# Substitutions in a minibinder against a phosphotyrosine protein phosphatase I domain

The target was a phosphotyrosine protein phosphatase I domain-containing protein from Pleomorphomonadaceae.

Target sequence: MQTVDVLFLCETNSATSLMAEALLNQRGDTRIRAFSAGSRPAAAMLPEAAQALEQRAIPTDGLEPKSWTIFALPGGLRPHIVVDLATVTWTEPDCARLAEYATLRWPLRDPALIERKADRRVVTETVLNALQTRISGELMRRIDSVRQAIDSEQPPASKLWA

Starting minibinder sequence: SKEEKEEKIYKEAKDFIKKILKKYLSLGQESLAEESFNEVIKIFKNSGIVNDEDAEEYEKELKEEFEERKKKYKEKRKKKK

A model of the two together, with the target as the first chain:
């Protein structure tokens, strides 16, 4: 039973991409593996992001910033779907290459870059709501398409690297 | 240097899988944790970044970590019942 693998990619992997991973995890679908990674991972998840998820009873255990590099190894993990969440041009060259193959581009504000605590909380809630809408709509349609290709024994056309 | 870059990548990949195992075990999704673990072991063995002896060492290390985490989360679930 082959999973549909989804990678949410951003620079710090401390807020938006971790929240996206959490929302996809919450669906409980064992045919879907959700990952997130960053080109320059932060030390920890943003407290406002953790709070927003916890207020919705969405599990946060195991949601930690992680490096993208396993996706670059020879024979490495090759997600079927890459979602680029960055709002700025990628500065890390190999991560920029990974992002060039993104299936979806959702440039959403990064709460980790907001200085004022009250503004971070508001932006975090706004981004989380946008993620829920986009995940349940556009992303799930793409996941269903990949699942159909897998179930028909045809490999998806773009498993990451051409 | 090339050796330093390879060591960094390998360390980061190890860190990645430990976090993924922690996540899936905490979600009660042991089969996804097993699948992810087995896939990463295959990657380390086939990557060409390390020789066979180092790959076996890493497999042993990661397997011990995985079994310990499975035991930890199994105990957690017993206490919640």
């Amino acid at each position: 039973m082959q999973t549909v693998d989804v990678l949410f990619l951003c620079e710090t992997n401390s807020a938006t991409s971790l929240m996206a991973e959490a929302l996809l995890n919450q669906r409980g679908d064992t045919r879907i593996r959700a990952f997130s990674a960053g080109s320059r991972p932060a030390a920890a998840m943003l407290p406002e992001a953790a709070q927003a998820l916890e207020q919705r009873a969405i599990p946060t255990d195991g949601l930690e910033p992680k490096s993208w590099t396993i996706f670059a190894l020879p024979g490495g993990l090759r997600p079927h779907i890459v979602v680029d969440l960055a709002t700025v041009t990628w500065t890390e060259p190999d991560c920029a290459r990974l992002a060039e193959y993104a299936t979806l581009r959702w440039p959403l504000r990064d709460p980790a870059l907001i200085e004022r605590k009250a503004d971070r909380r508001v932006v975090t809630e706004t981004v989380l709501n946008a993620l829920q809408t986009r995940i349940s709509g556009e992303l799930m349609r793409r996941i269903d398409s990949v699942r159909q290709a897998i179930d028909s024994e045809q490999p998806p056309a773009s498993k990451l690297w051409a | 240097s090339k050796e330093e870059k390879e060591e960094k990548i390998y360390k980061e990949a190890k860190d990645f899988i430990k976090k993924i195992l922690k996540k899936y075990l905490s979600l009660g999704q042991e089969s996804l944790a097993e699948e992810s673990f087995n896939e990463v072991i295959k990657i380390f063995k086939n990557s060409g970044i390390v020789n066979d002896e180092d790959a076996e060492e890493y497999e042993k290390e990661l397997k011990e970590e995985f079994e310990e985490r499975k035991k930890k989360y199994k105990e957690k679930r017993k206490k919640k019942k």

All structures and binding effects described here were inferred by computation, not observed in experiments.

## Design 1: F16→L, K23→I and Y24→L

Making F16→L, K23→I and Y24→L in the binder's first helix left the design far behind the start in the prediction. Originally, F16 had packed against the target's F35, K66, I70 and F71, K23 had formed a salt bridge with target E21, and K23 and Y24 had hydrogen-bonded to the target backbone at A34. The variant could not be placed reliably on the target, so the loss could not be traced to any one substitution. The start remained the incumbent, the best design so far.

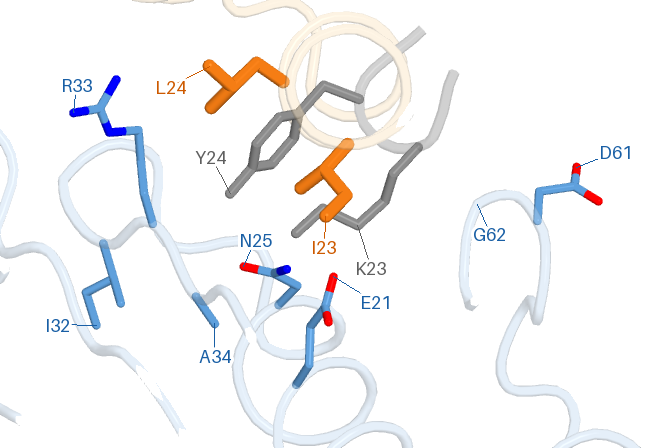
K23→I and Y24→L near target E21, N25, R33 and A34, with old side chains in gray, new ones in orange and target residues in blue. In every panel, a dashed line is a polar contact in that particular model; the text counts only contacts that most of the models share.

## Design 2: F16→H and E35→I

F16→H with E35→I in the second helix was predicted to destabilize the complex severely and was discarded. H16 kept contact with the target's K66 and I70 and hydrogen-bonded to its S67 backbone, but no longer packed against its F35 or F71. Binder position 35 only grazed the target in either form. A smaller, polar ring probably suited the aromatic patch poorly, although this substitution was not tested alone.

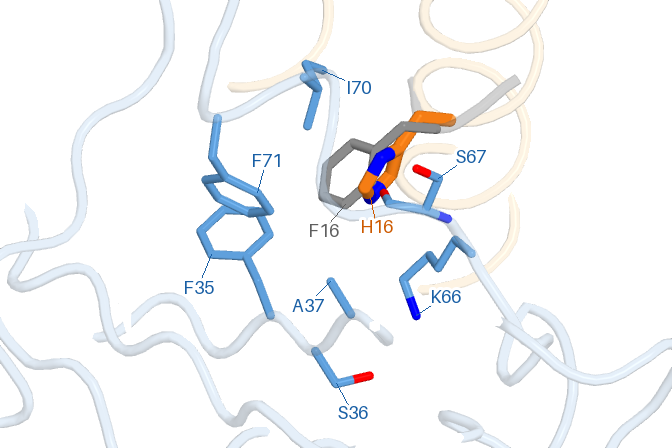
F16→H among target F35, K66, S67, I70 and F71.

## Design 3: K5→L

With K5→L, near the beginning of the first helix, the design scored about level with the incumbent. Neither side chain made lasting contact with the target, so the added hydrophobicity apparently had nothing to act on. K5 was retained.

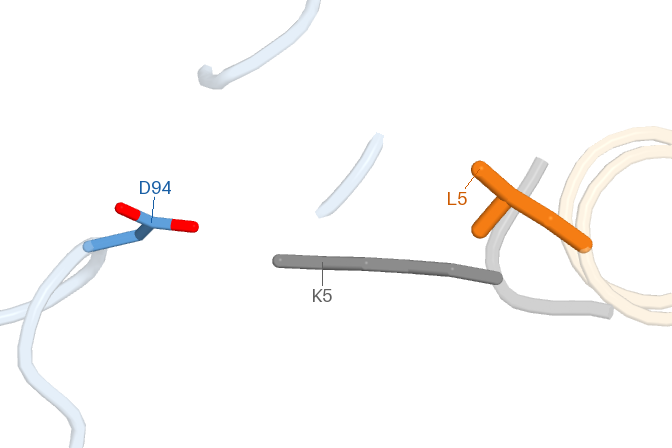
K5→L, shown with target D94.

## Design 4: Y24→E, I43→K and F44→S

The combination of Y24→E, I43→K and F44→S was far less likely to bind, by the model, and was dropped. E24 lost the tyrosine's hydrogen bond to the target's A34 backbone and scarcely reached target R33, despite their opposite charges. In the second helix, I43 had rested on the target's G75, G76 and L77, whereas K43 kept only G75. Binder position 44 had no stable target contact, though removing its ring may have weakened the binder's own fold.

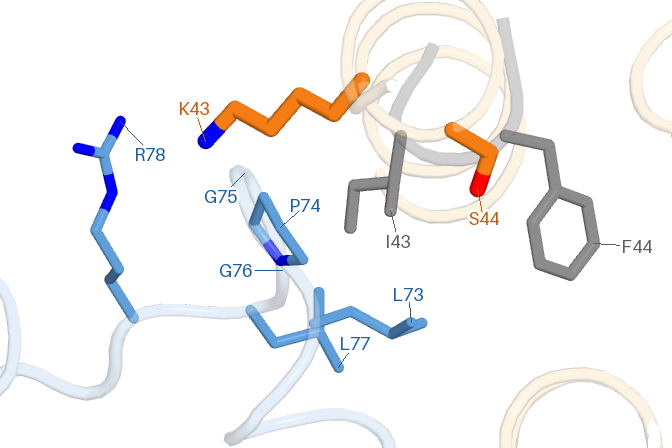
I43→K and F44→S beside the target loop from L73 to R78.

## Design 5: Q29→N

Q29→N, in the loop after the first helix, scored far below the incumbent. Glutamine had brushed the target's G28 and T30, and asparagine, one methylene shorter, brushed only T30. So small a change in contacts did not explain so large a loss. Q29 stayed.

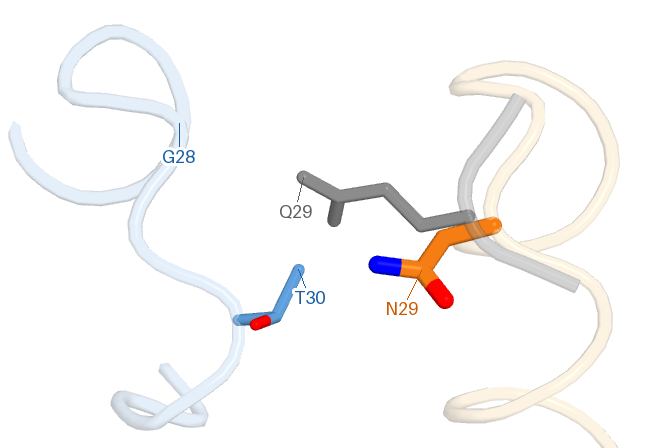
Q29→N near target G28 and T30.

## Design 6: K19→Q, L32→Q and I43→L

Together, K19→Q, L32→Q and I43→L came out behind in the prediction, and the incumbent stood. In the first helix, Q19 gave up the lysine's hydrogen bond to the target's P65 backbone and made one to target K66. In the second, Q32 added hydrogen bonds to the target backbone at T30 and I32, while L43 shifted toward the target's I70 and L73. Elsewhere, binder E12 lost target S67 and binder I20 lost target K66. The new contacts evidently did not offset the losses.

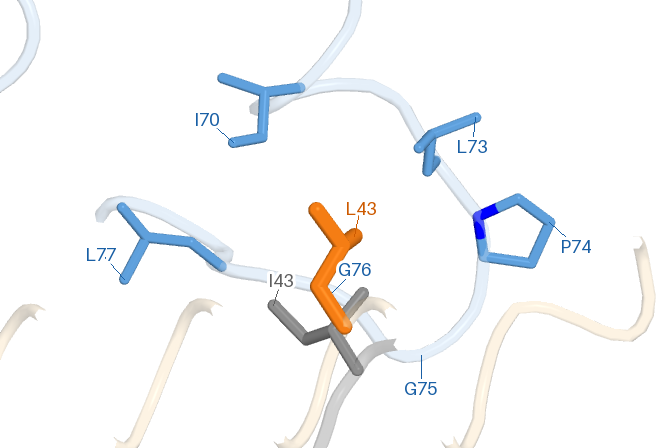
I43→L beside target I70, L73, G75, G76 and L77.

## Design 7: K23→M, Y24→F and I43→L

The set K23→M, Y24→F and I43→L was predicted to stabilize the complex and became the incumbent. M23 still packed against the target's E21, N25 and G62, without the lysine's salt bridge or hydrogen bond. F24 also gave up a hydrogen bond to the target's A34 backbone, but stayed on target R33 and reached N25. L43 met the target's I70, L73 and G76, and the binder's Y73 and K76 gained polar contacts with target D61.

Burying polar groups costs them their water, so nonpolar side chains of similar shape may have been the better bargain. No single substitution could be credited.

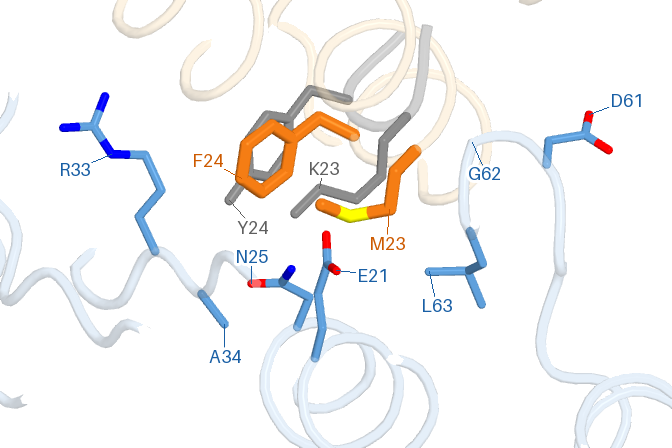
K23→M and Y24→F near target E21, N25, R33, A34 and G62.

## Design 8: S26→A and L32→H

Adding S26→A and L32→H put the design ahead in the prediction, and both were carried forward. A26 lay against the target's D61 as serine had, and alanine generally favors a helix. Where L32 had touched only target T30, H32 also packed against R33 and hydrogen-bonded to the target backbone at D29 and I32. Binder F24 gained target F35, and binder Q29 bonded to the target's N25 backbone. Histidine plausibly suited this polar edge, though its share of the gain was not isolated.

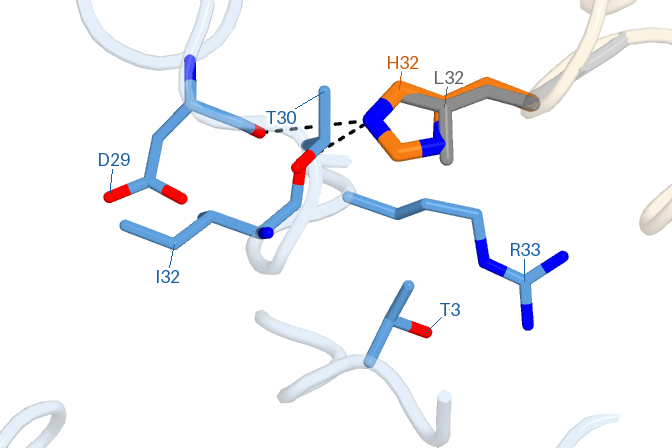
L32→H beside target D29, T30, I32 and R33.

## Design 9: K19→Q and H32→L

K19→Q paired with H32→L made binding much less likely, by the model, and neither was kept. The binder settled in a different position. Q19 left the target's E64 and K66 for S67 and I70, while L32 lacked the histidine's backbone hydrogen bonds and lay against the target's R33 and L77. The replaced side chains may have helped hold the original alignment.

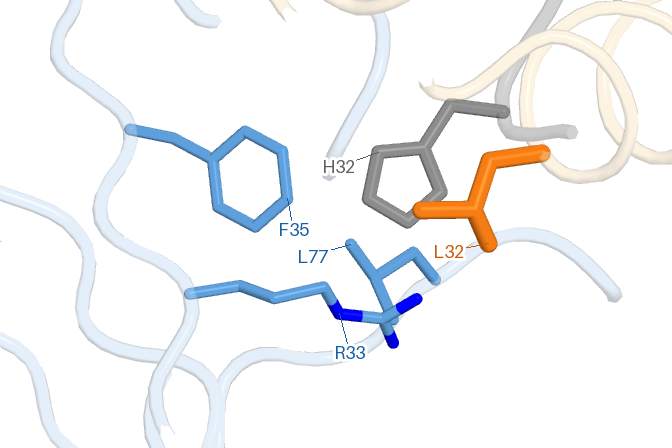
H32→L near target R33, F35 and L77, with the previous binder superimposed on the new pose.

## Design 10: A13→G

A13→G, in the first helix, scored above the incumbent and replaced it. Alanine had packed against the target's I70, which glycine only skimmed. Since glycine also tends to weaken helices, the gain was not explained by the contacts. Removing the methyl group may have let neighboring side chains settle more comfortably.

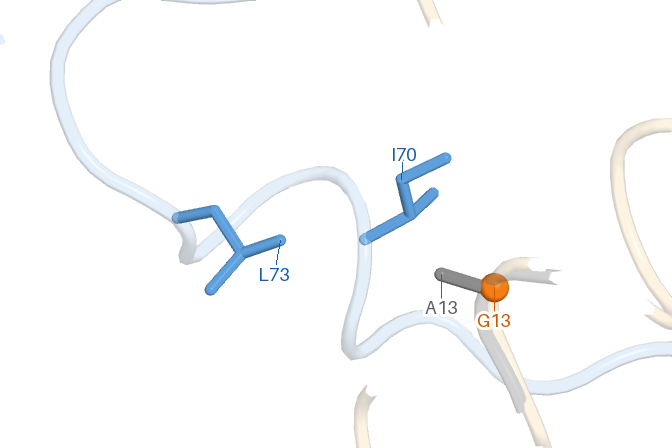
A13→G near target I70 and L73.

## Design 11: K19→Q

On its own, K19→Q was predicted to destabilize the complex, so lysine stayed. Glutamine still lay along the target's E64 and K66 and added G62, but the hydrogen bond to the target's P65 backbone disappeared. So did the salt bridge between binder K22 and target E64. Lysine's reach and positive charge probably suited this stretch of loop, with its acidic side chain and backbone carbonyl.

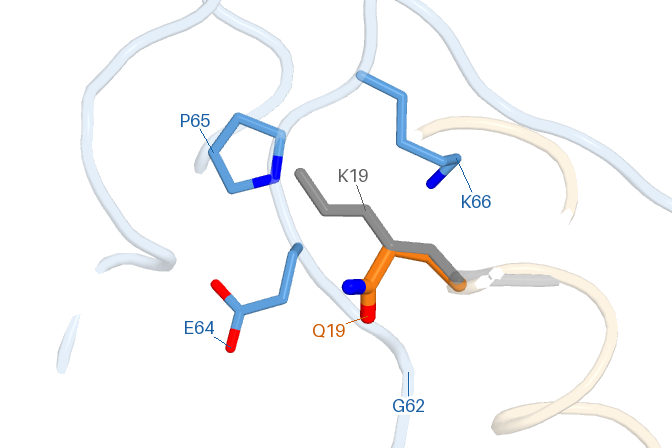
K19→Q beside target G62, E64, P65 and K66.

## Design 12: M23→K, S47→N and F66→Y

A design carrying M23→K, S47→N and F66→Y came out behind in the prediction and was set aside. K23 restored the salt bridge to target E21 and the hydrogen bond to the target's A34 backbone. N47, in the second helix, bonded to the target's P74 backbone, where serine had only grazed target L73. Binder position 66, in the third helix, stayed clear of the target. Extra polar contacts were not enough, perhaps because they scarcely repaid the water they displaced.

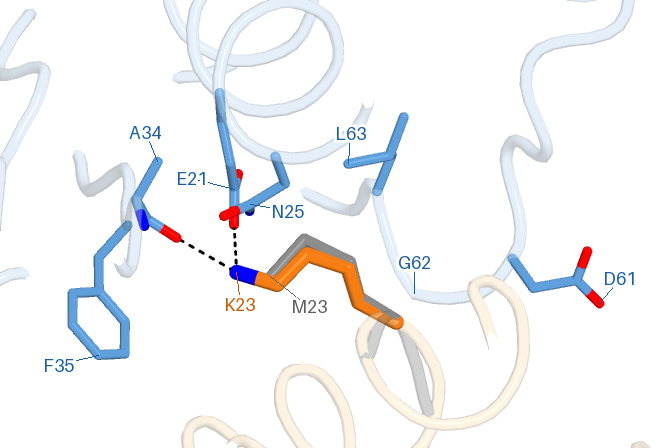
M23→K among target E21, A34, G62 and L63.

## Design 13: K19→Q, H32→L and S47→N

With K19→Q, H32→L and S47→N, the design scored well below the incumbent and was rejected. Q19 traded the hydrogen bond to the target's P65 backbone for one to E64, L32 kept target R33 but lost T30, and N47 again bonded to the target's P74 backbone. Binder E12, I20 and M23 each lost contact with part of the same target loop, suggesting a loosened first helix, although binder F16 and L27 gained neighbors.

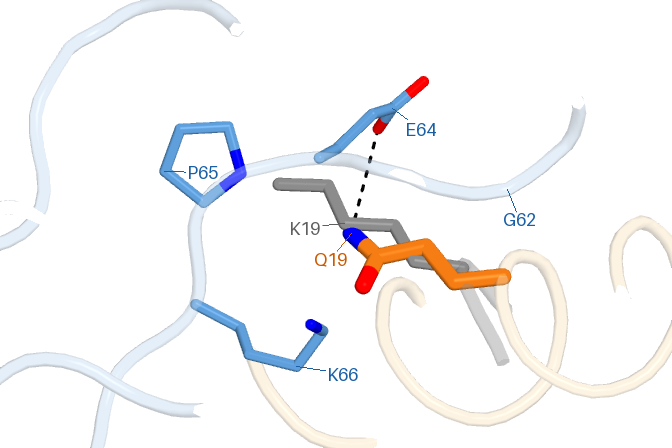
K19→Q near target G62, E64, P65 and K66.

## Design 14: K19→Q, M23→K and K81→Q

The substitutions K19→Q, M23→K and K81→Q were predicted to destabilize the complex greatly, leaving the incumbent in place. Q19 again bonded to target E64 instead of P65. K23 regained its salt bridge to target E21 but lost the methionine's packing on target L63, and binder E12 let go of target S67. The binder's terminal residue 81 had no persistent target contact, which made the first-helix substitutions the likelier causes.

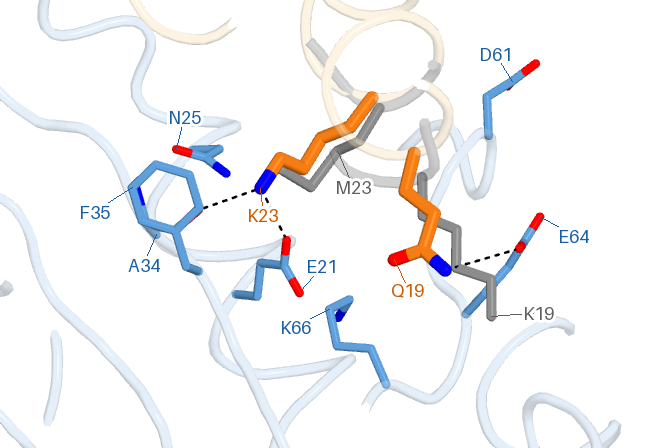
M23→K and K19→Q with target E21, A34, E64 and K66.

## Design 15: K19→Q and E34→L

When K19→Q was joined by E34→L, in the second helix, the design fell far behind in the prediction and was not adopted. Q19 once more lacked the bond to the target's P65 backbone, and binder I20 lost target K66. Binder position 34 did not engage the target before or after. The contacts left it unclear why the loss exceeded that of K19→Q alone.

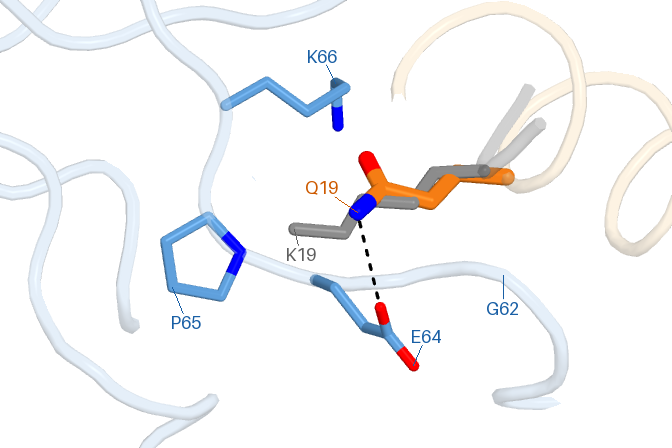
K19→Q against the target loop at G62, E64, P65 and K66.

## Design 16: G13→A, K19→Q and M23→K

Combining G13→A, K19→Q and M23→K gave a design much less likely to bind, by the model, and none was kept. A13, like glycine, hardly touched target I70. Q19 bonded to target K66 rather than P65, and K23 recovered its polar contacts but lost the target's G62 and L63. Binder E12 lost target S67, and binder I20 lost target F35. The result agreed with the separate tests at binder positions 13 and 19.

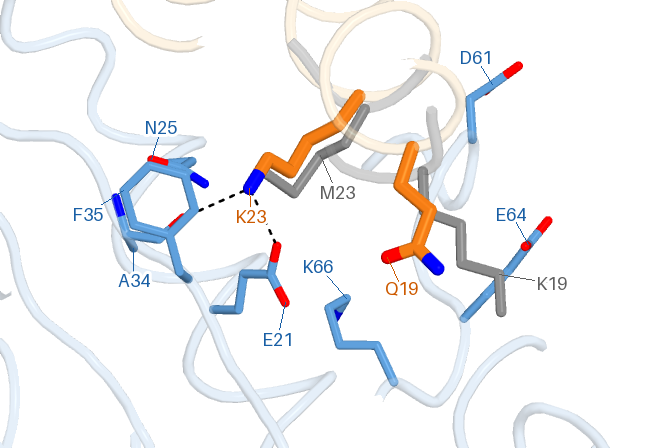
M23→K and K19→Q near target E21, F35, E64 and K66.

## Design 17: E3→K

E3→K, at the beginning of the first helix, left the prediction essentially unchanged. Neither residue held any contact with the target, which probably explained why reversing the charge mattered so little. E3 was retained.

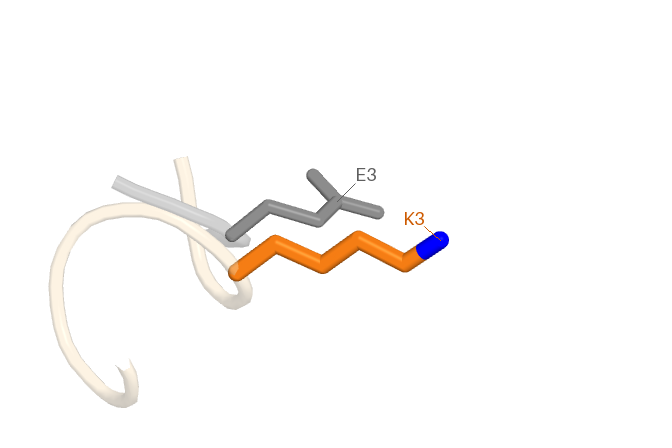
E3→K, with no target residue close enough to be drawn.

## The resulting binder

Design 10 was the best overall, carrying A13→G, K23→M, Y24→F, S26→A, L32→H and I43→L. It scored far above the start, and its interface was predicted with confidence.

Final minibinder sequence: SKEEKEEKIYKEGKDFIKKILKMFLALGQESHAEESFNEVIKLFKNSGIVNDEDAEEYEKELKEEFEERKKKYKEKRKKKK

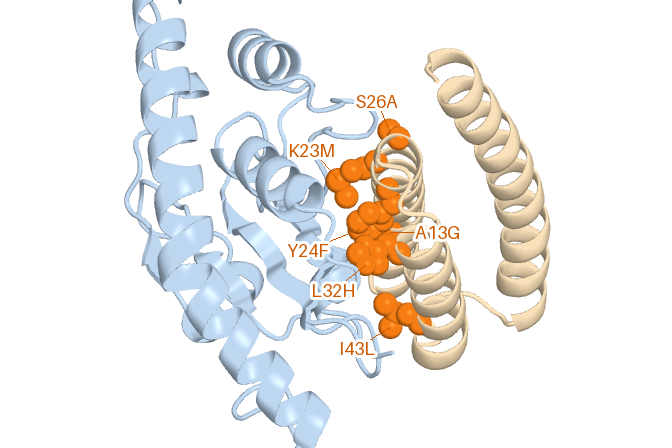
The final complex, with the target in pale blue, the binder in pale orange and the side chains that differ from the start as orange spheres.

## What the predictions favored against this target

The predictions favored a nonpolar center on the binder's first two helices. Binder F16 covered the target's F35, K66, I70 and F71, supported by I20, while binder I9, V40, L43 and I49 lined the patch around target I70 and L73. The better designs had methionine at binder position 23, against target E21, G62 and L63, and phenylalanine at 24, against target R33 and F35. These arrived together with L43, so the evidence supported them as a set. Glycine was preferred to alanine at binder position 13.

Around that center, the predictions favored particular polar side chains. Binder position 19 did best with lysine reaching the target's P65 backbone, and 29 with glutamine, which in the final model bonded to the target's N25 backbone. Histidine at 32, beside target T30 and R33, was favored in company with A26, though its hydrogen bonds did not persist in the final model. Other polar contacts joined binder E12 to target S67 and T69, K22 to target E64, S36 and E39 to target R33, and Y73 to target D61; these binder positions were never varied.

The clearest substitutions to avoid, by the model, were K19→Q and Q29→N, each unfavorable alone. Designs that replaced F16, removed the ring at 24, put lysine at 43, or restored lysine at 23 or leucine at 32 also fell behind, always alongside other changes. Substitutions at binder positions 3 and 5 offered no predicted benefit, and added hydrogen bonds or salt bridges did not by themselves signal a better design.